The target is an IPT/TIG domain-containing protein from an Acidobacteriota bacterium.

Target sequence: MRFTGLPLAIVLTVGCGAGNHDPKTTFGTSFTPPALMELSPHTVPVNSVPFTMTVMGANFRADAVVFWNDIPQSTRFISSTQLQVVLTDADLMQFGLAHVFVRTGGQNSNTINFDVTAQ

Starting nanobody, numbered sequentially along the chain: QVQLQESGGGLVQAGGSLRLSCAASGSISDDYMVTWYRQAPGKQREWVATMFGDGRTFYASSVEGRFTLSRDNAKNTVYLQMNSLKPEDTAVYYCNLFQGLRQYWGQGTQVTVSS

This is the structural model for those sequences.
Amino acid sequence: MRFTGLPLAIVLTVGCGAGNHDPKTTFGTSFTPPALMELSPHTVPVNSVPFTMTVMGANFRADAVVFWNDIPQSTRFISSTQLQVVLTDADLMQFGLAHVFVRTGGQNSNTINFDVTAQ
Amino acid sequence: QVQLQESGGGLVQAGGSLRLSCAASGSISDDYMVTWYRQAPGKQREWVATMFGDGRTFYASSVEGRFTLSRDNAKNTVYLQMNSLKPEDTAVYYCNLFQGLRQYWGQGTQVTVSS
């Protein structure tokens, strides 16, 4: 029995980015969503000073942004497997689990929790 | 070396509008991120809105639909247009700039919304 279906090719114009046509492909049909694998560190005490966190994963593109409790963070693209993120005093002033994910290429990764400990 | 100056705060009646400015002096690259925070007396600092150098914008749910980010890159300035202001919007508004891994803060501008 032969498989005859082809993946649906979706051609989208770039939305809010005055970005014109993004020739990067048929959106949503031929690229792999990002995966978030590790945060380093993955825990600090509440009210720690600002620091740079390393984010390890897969399929990061140069437009990657890390979200911390749904708040976008300053994100530096290092490679398709590594980002650097600066966490601020505002991010660290409440203890508890912070939900971290990466958005790149219009897609979100899985979520990993960062533990801001009570001290 | 970058310095930020907020302006445009003041006293306004509920339902009114203000436009805040965050003007940066010095050399600014295209990969910046500007964030507005606010802090009311006795409360923790609250995220309001973020604009990236590529024009993407994000808003806190409490202000979405009422506040709008815009910019003038020739003036190195980001604007926060605040419409339909409520007494709950009363706070000192701070802008924060990330450029690469460097962070810069302004001194804040007071917004007071009276009934």
């Amino acid at each position: 029995m032969r498989f005859t279906g082809l993946p649906l090719a979706i051609v989208l114009t770039v939305g809010c980015g005055a970005g014109n046509h993004d020739p990067k492909t048929t959106f949503g049909t031929s690229f792999t969503p990002p995966a978030l694998m590790e945060l380093s560190p993955h825990t600090v005490p509440v009210n720690s000073v600002p620091f740079t966190m390393t984010v390890m994963g897969a399929n990061f593109r140069a437009d990657a942004v890390v979200f911390w409790n749904d708040i976008p963070q300053s994100t530096r693209f290092i490679s398709s497997t590594q980002l650097q993120v600066v966490l601020t005093d505002a991010d660290l002033m409440q203890f508890g689990l912070a939900h971290v994910f990466v958005r790149t290429g219009g897609q979100n990764s899985n979520t990993i929790n960062f533990d801001v400990t009570a001290q | 070396q970058v310095q930020l100056q907020e302006s445009g705060g003041g006293l306004v009646q509920a339902g009114g509008s203000l436009r805040l400015s965050c003007a940066a002096s010095g050399s600014i690259s295209d990969d910046y991120m500007v964030t507005w925070y606010r802090q009311a007396p006795g409360k923790q600092r609250e995220w309001v809105a973020t604009m990236f150098g590529d024009g993407r914008t994000f808003y806190a749910s409490s202000v979405e639909g009422r506040f709008t980010l815009s910019r003038d890159n020739a003036k190195n300035t980001v604007y926060l247009q605040m419409n339909s202001l409520k007494p709950e919007d009363t706070a000192v508004y701070y802008c924060n700039l990330f450029q690469g891994l460097r962070q810069y803060w302004g001194q804040g501008t007071q917004v007071t919304v009276s009934s």

Nothing here is measured in a lab: every structure is computed, and every effect on binding is a prediction.

## Design 1: T50->K

T50, in the binder's CDR2, rests against the target's P72. What happens to predicted binding with T50->K is that it goes down. The model can no longer place the binder reliably, perhaps because a long, charged lysine is a poor neighbor for a nonpolar proline ring. The starting sequence remains the parent.

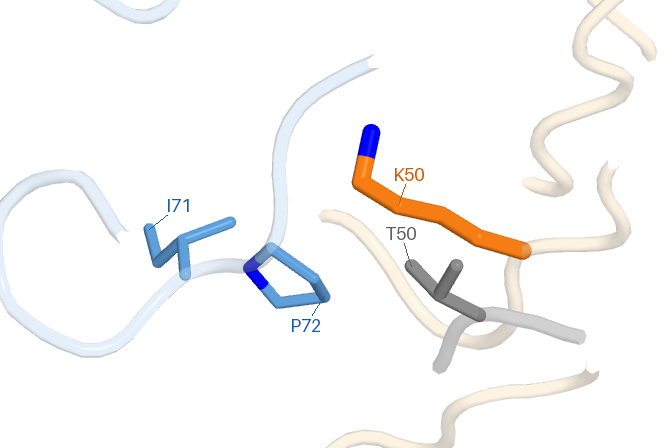
T50->K near the target's I71 and P72, with the old side chain in gray, the new one in orange and target residues in blue. Only one of the repeated predictions is pictured each time, with dashes for its possible hydrogen bonds; only those that persist from model to model count as bonds in the text.

## Design 2: M33->D

M33, in CDR1, lies against the target's Q73 and S74. With M33->D introduced, the predicted affinity rises sharply. The aspartate hydrogen-bonds to S74, while the binder's Y37 reaches the target's A90 and its T50 slips off P72. A short polar side chain probably suits this polar stretch of loop better than a greasy methionine. This becomes the parent sequence.

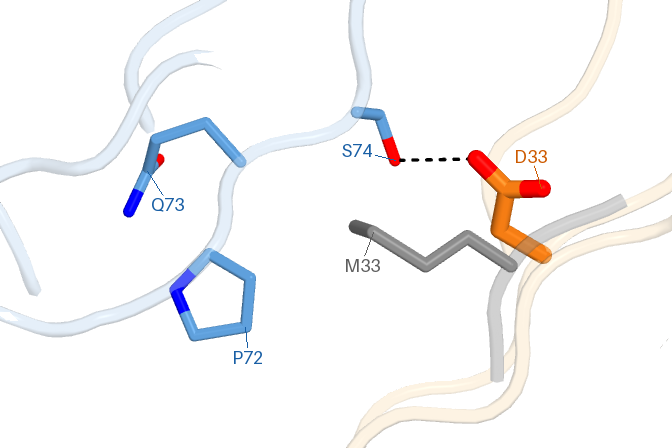
M33->D beside the target's P72, Q73 and S74.

## Design 3: F52->W

The binder's F52, in CDR2, covers the target's V65, P72 and Q73. For F52->W, predicted binding is much lower, and no trustworthy pose emerges. Tryptophan is still aromatic, but its double ring may be too large for the space. The parent sequence keeps F52.

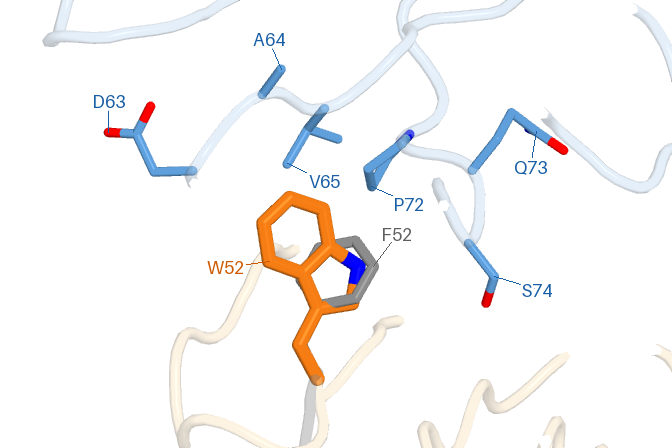
F52->W laid onto the parent's pose, with the target's D63, A64, V65, P72, Q73 and S74.

## Design 4: T50->Y + L101->E

The binder's T50 now only grazes the target's P72, and L101, in CDR3, leans on the target's R76 and V86. Predicted binding drops steeply with T50->Y + L101->E, and the binder's placement becomes uncertain. Tyrosine may crowd P72, or glutamate may sit badly against the hydrophobic V86 despite the arginine nearby. The two effects can't be separated, and neither mutation is kept.

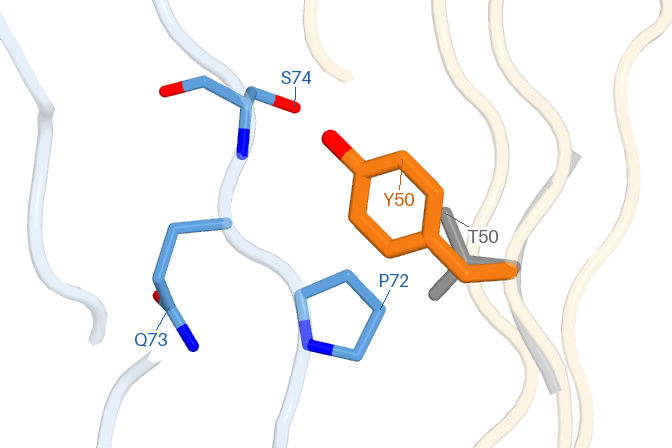
T50->Y laid onto the parent's pose, near the target's P72, Q73 and S74.

## Design 5: Q103->S

Q103, in the binder's CDR3, hydrogen-bonds to the backbone of the target's V86 and touches T88. With Q103->S in place, the modelled affinity rises. The serine bonds instead to D89, in a target helix, and a small hydroxyl seems well suited to that carboxylate.

Other contacts shift too. The binder's F98 picks up the target's P50, its F58 picks up V65, and its F52 trades V65 for S74, while its D33 loses the bond to S74. The gain may therefore reflect a resettling of the whole interface. This is the new parent sequence.

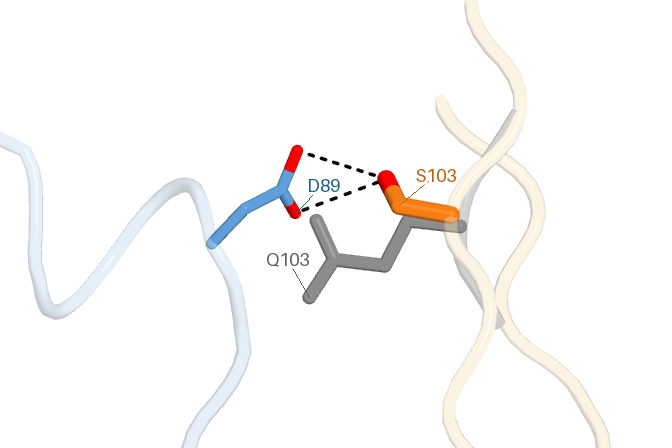
Q103->S beside the target's D89, with the old binder laid onto the new pose.

## Design 6: F58->W + F98->W

F58, in CDR2, sits on the target's V65, F67 and P72, while F98, in CDR3, meets the target's P50, V86 and T88. For F58->W + F98->W, computed binding is lower. Both tryptophans keep those partners, W58 adds the target's R103, and the binder's D33 even regains its bond to S74. The contacts don't explain the decline, and it can't be pinned on either mutation. The parent sequence stands.

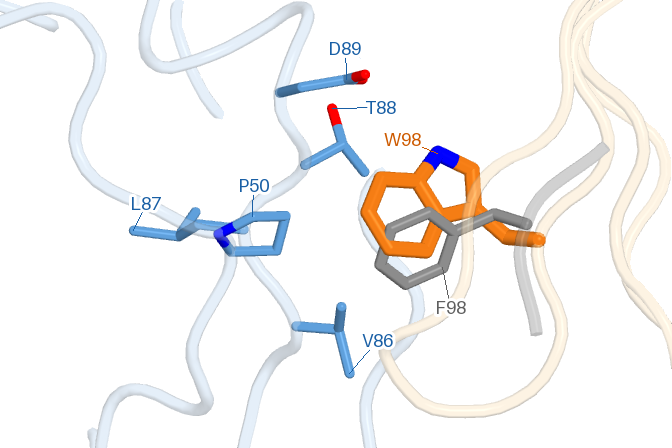
F98->W among the target's P50, V86, L87, T88 and D89.

## Design 7: S103->T

The binder's S103 hydrogen-bonds to the target's D89. What S103->T does to predicted binding is send it far down. Threonine keeps the bond and adds contact with T88, but the binder's F98 and L101 lose the target's P50 and F51, respectively. The extra methyl may nudge CDR3 out of position, though that is a tentative explanation for so large a loss. Serine stays.

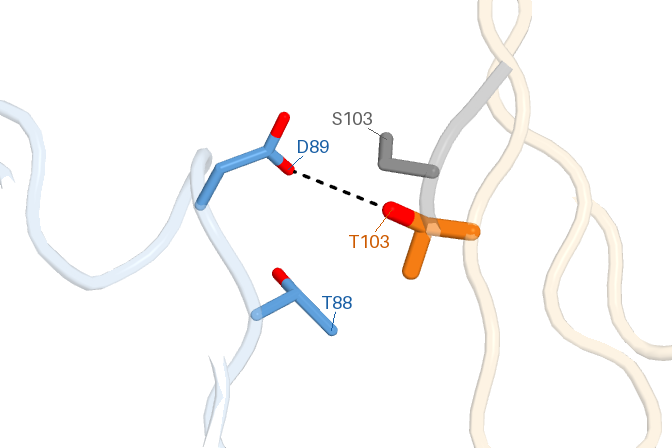
S103->T next to the target's T88 and D89.

## Design 8: F52->G + L101->F

In the parent sequence, F52 lies along the target's P72, Q73 and S74, and L101 touches the target's P50 and F51. With F52->G + L101->F introduced, the predicted affinity falls sharply, and the model finds no convincing arrangement. Glycine strips away the ring that covered the target's loop, making it the likelier cause, although this design doesn't isolate it. The pair is dropped.

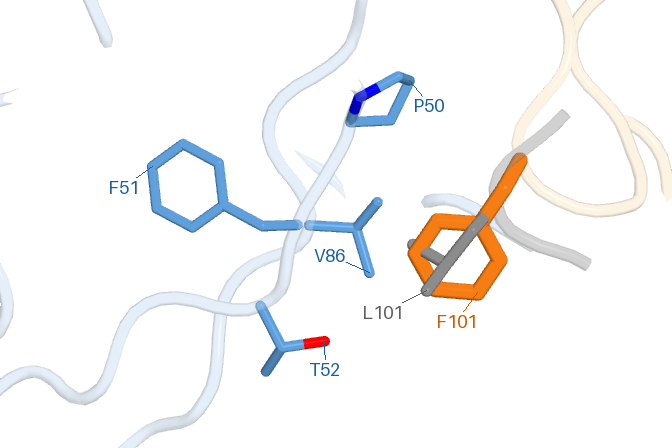
L101->F near the target's P50, F51, T52 and V86.

## Design 9: F58->I

The binder's F58 spans a hydrophobic patch formed by the target's V65, F67 and P72. For F58->I, predicted binding is much weaker, with no dependable pose. Isoleucine is hydrophobic too, but its short, branched shape probably can't cover the patch as a flat ring does. The parent sequence is unchanged.

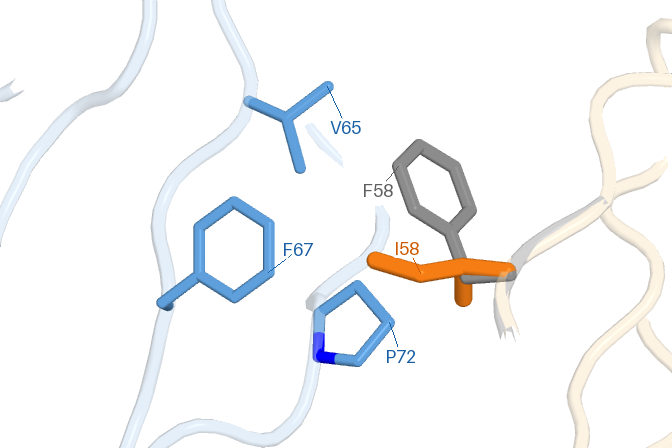
F58->I laid onto the parent's pose, with the target's V65, F67 and P72.

## Design 10: T57->K

T57, in the binder's CDR2, has no consistent contact with the target. Predicted binding stays about where it was with T57->K. The lysine finds no lasting partner either, so this position likely points away from the interface. The mutation is not carried forward.

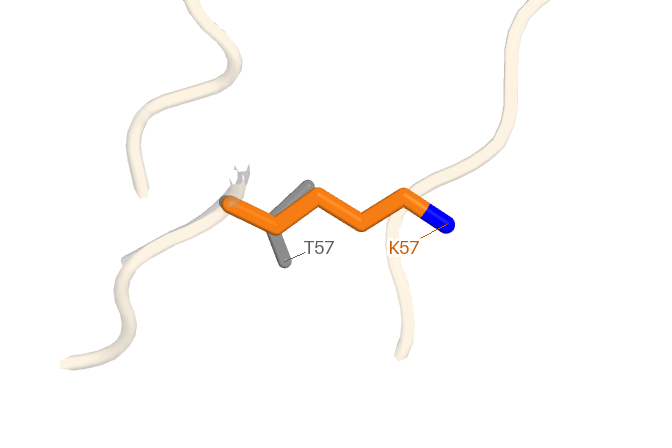
T57->K, with no target residue close enough to be drawn.

## Design 11: R56->N + F58->K

R56, in CDR2, hydrogen-bonds to the backbone of the target's D63, and the binder's F58 covers the patch at V65, F67 and P72. With R56->N + F58->K introduced, the computed affinity plunges and the pose becomes unreliable. Asparagine may be too short to reach D63, and lysine brings a charge to a nonpolar surface. Either could be responsible, and neither is kept.

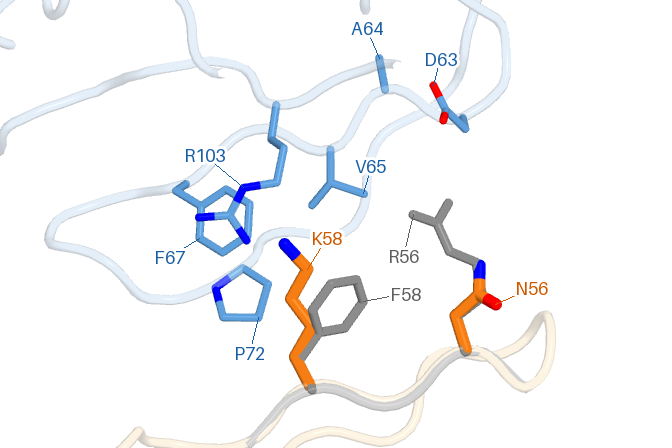
R56->N + F58->K laid onto the parent's pose, with the target's D63, A64, V65, F67, P72 and R103.

## Design 12: L101->Y

The binder's L101 rests on the target's P50 and F51. For L101->Y, predicted binding is essentially steady. Tyrosine holds both contacts, reaches the target's V86 and hydrogen-bonds to the target's T52. There seems to be room for a ring here, but the added contacts bring no clear benefit, so the parent sequence keeps leucine.

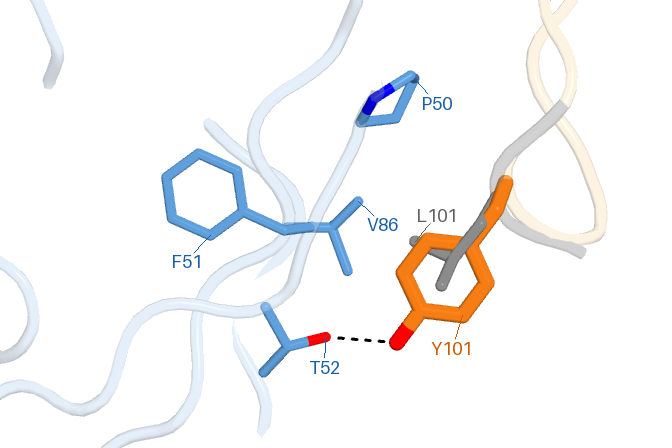
L101->Y with the target's P50, F51, T52 and V86.

## Design 13: F52->Y

The binder's F52 lies against the target's loop from P72 to S74. What happens to predicted binding with F52->Y is that it drops a long way, leaving no well-defined pose. Only a hydroxyl has been added, which suggests that the ring's tip has little spare room or no partner for a polar group. Together with the tryptophan result, this points to a close fit for phenylalanine, which stays.

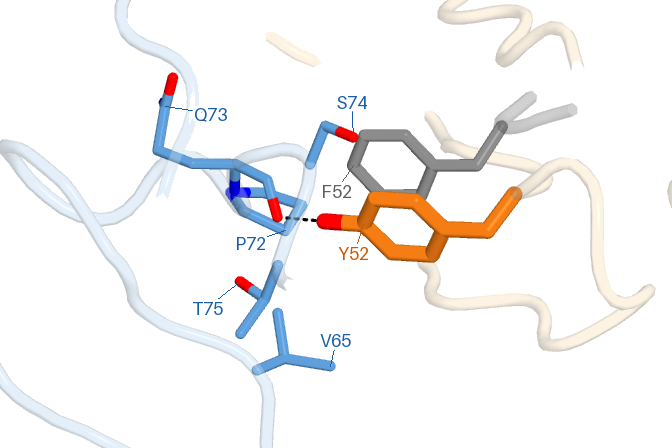
F52->Y laid beside the target's V65, P72, Q73, S74 and T75.

## Design 14: L101->W

The binder's L101 still has the target's P50 and F51 as its partners. With L101->W introduced, the modelled affinity holds about level. Tryptophan keeps both and adds V86, while the binder's W105 loses a hydrogen bond to the target's D89. The site appears open enough to accept bulk without rewarding it. The parent sequence stays as it is.

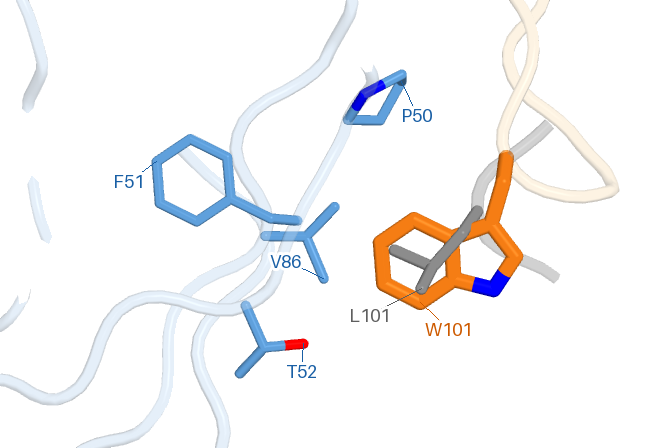
L101->W with the target's P50, F51, T52 and V86.

## Design 15: F98->Q + L101->F

In CDR3, F98 contacts the target's P50, V86 and T88, and L101 contacts the target's P50 and F51. For F98->Q + L101->F, predicted binding is higher. Q98 hydrogen-bonds to the backbone of V86 and stays against T88, while F101 covers P50, F51 and V86. Elsewhere, the binder's D33 recovers its bond to S74, its T50 returns to P72 and its F52 returns to V65.

The two mutations may divide the work, with an amide satisfying the backbone of the target's strand and a ring covering the nonpolar surface beside it. Neither is tested alone, so the credit belongs to the pair. Both enter the parent sequence.

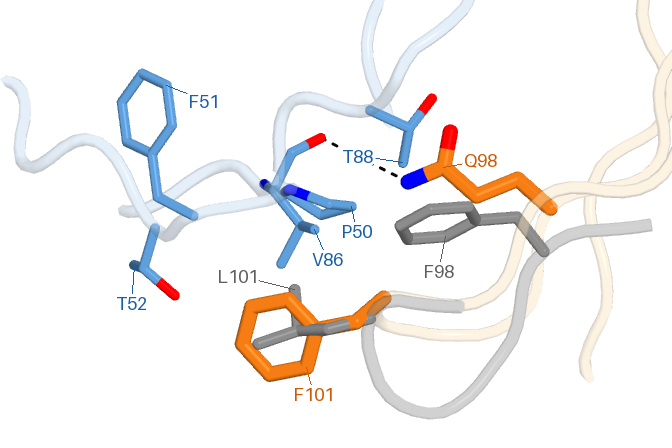
F98->Q + L101->F against the target's P50, F51, T52, V86 and T88.

## Design 16: N96->K

N96, at the base of the binder's CDR3, just brushes the target's A90. Predicted binding goes down with N96->K. The lysine hydrogen-bonds to the target's T88, but the binder's Q98 loses its backbone bond to V86, its S103 leaves T88 and its W105 leaves M93. The longer side chain probably disturbs more than its new bond repays, and asparagine is retained.

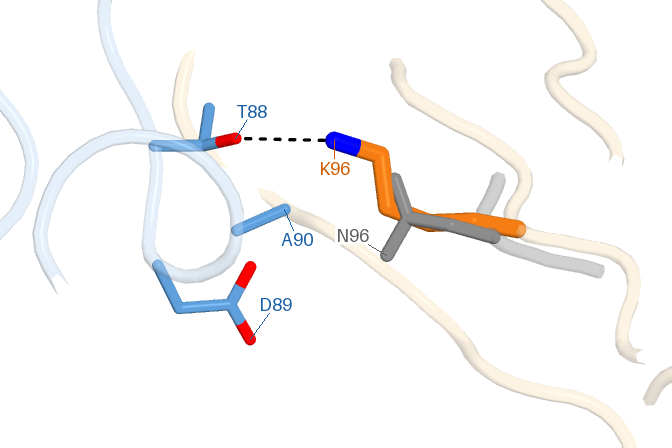
N96->K near the target's T88, D89 and A90.

## Design 17: F58->S + Y59->L

The binder's F58 sits on the target's V65, F67 and P72, whereas its neighbor Y59 makes no regular contact. With F58->S + Y59->L introduced, the predicted affinity falls steeply, and the model cannot settle on a pose. A small, polar serine would leave the hydrophobic patch uncovered, though an indirect effect of Y59->L can't be excluded. Both are discarded.

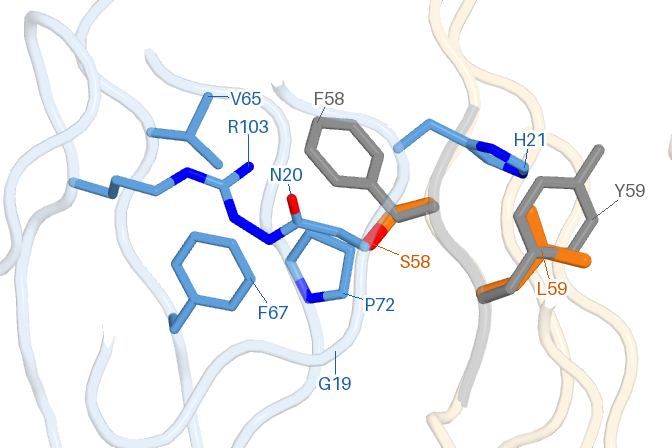
F58->S + Y59->L laid onto the parent's pose, with the target's G19, N20, H21, V65, F67, P72 and R103.

## Design 18: F58->L

The ring of the binder's F58 touches the target's V65, F67 and P72. For F58->L, computed binding is much lower. Leucine keeps V65 and P72 but misses F67. The binder's T50 and F52 both lose P72, and F52 also loses S74. Phenylalanine thus seems both to reach the target's F67 and to help seat the rest of CDR2, and it stays.

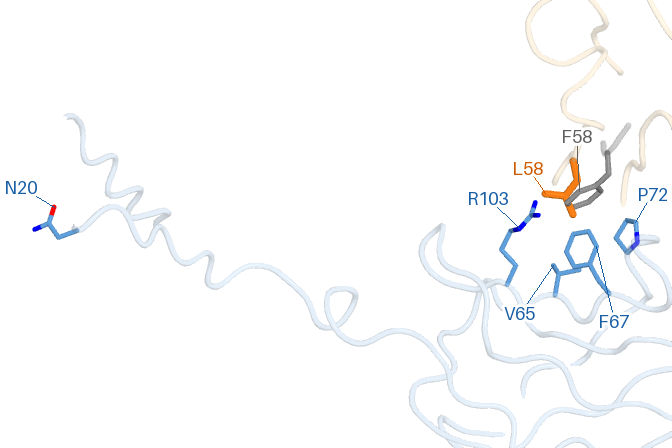
F58->L with the target's N20, V65, F67, P72 and R103.

## What the predictions favor

The best design overall is design 15, which carries M33->D + F98->Q + L101->F + Q103->S. Its interface is modelled with confidence, and its predicted binding is far better than that of the starting nanobody.

Final sequence: QVQLQESGGGLVQAGGSLRLSCAASGSISDDYDVTWYRQAPGKQREWVATMFGDGRTFYASSVEGRFTLSRDNAKNTVYLQMNSLKPEDTAVYYCNLQQGFRSYWGQGTQVTVSS

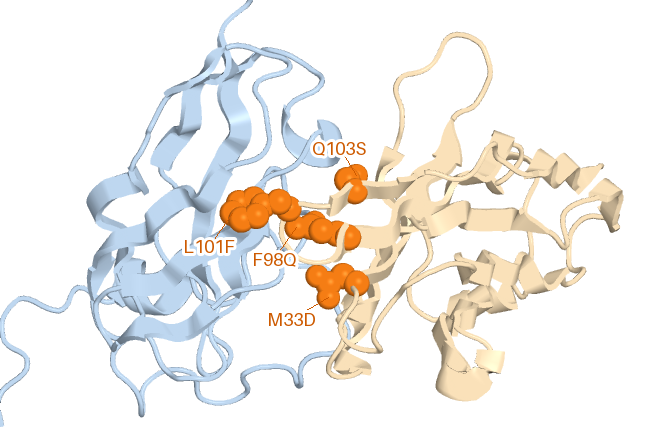
The final complex, with the target in pale blue, the binder in pale orange and the side chains that differ from the start as orange spheres.

Around the target's V65, F67 and P72, the predictions favor closely fitted phenylalanines at binder positions 52 and 58, with a small threonine at 50. The binder's W47 and R56 flank them, against I71 and P72 and the backbone of D63, respectively, though neither is varied alone. Beside the target's S74, aspartate at binder position 33 is strongly preferred to methionine.

Along the target's V86 to D89, the predictions favor polar partners: serine at binder position 103 for D89, and glutamine at 98 for the V86 backbone, paired with phenylalanine at 101 over the target's P50, F51 and V86. Position 101 also accepts leucine, tyrosine or tryptophan when 98 is phenylalanine. The framework residues R45 and W105, never varied, add contacts around the target's A90.

The changes to avoid are replacing either CDR2 phenylalanine, even with a close relative, putting lysine at binder position 50 or 96, and enlarging S103 to threonine. In these predictions, an extra contact counts for little if it unsettles the ones around it.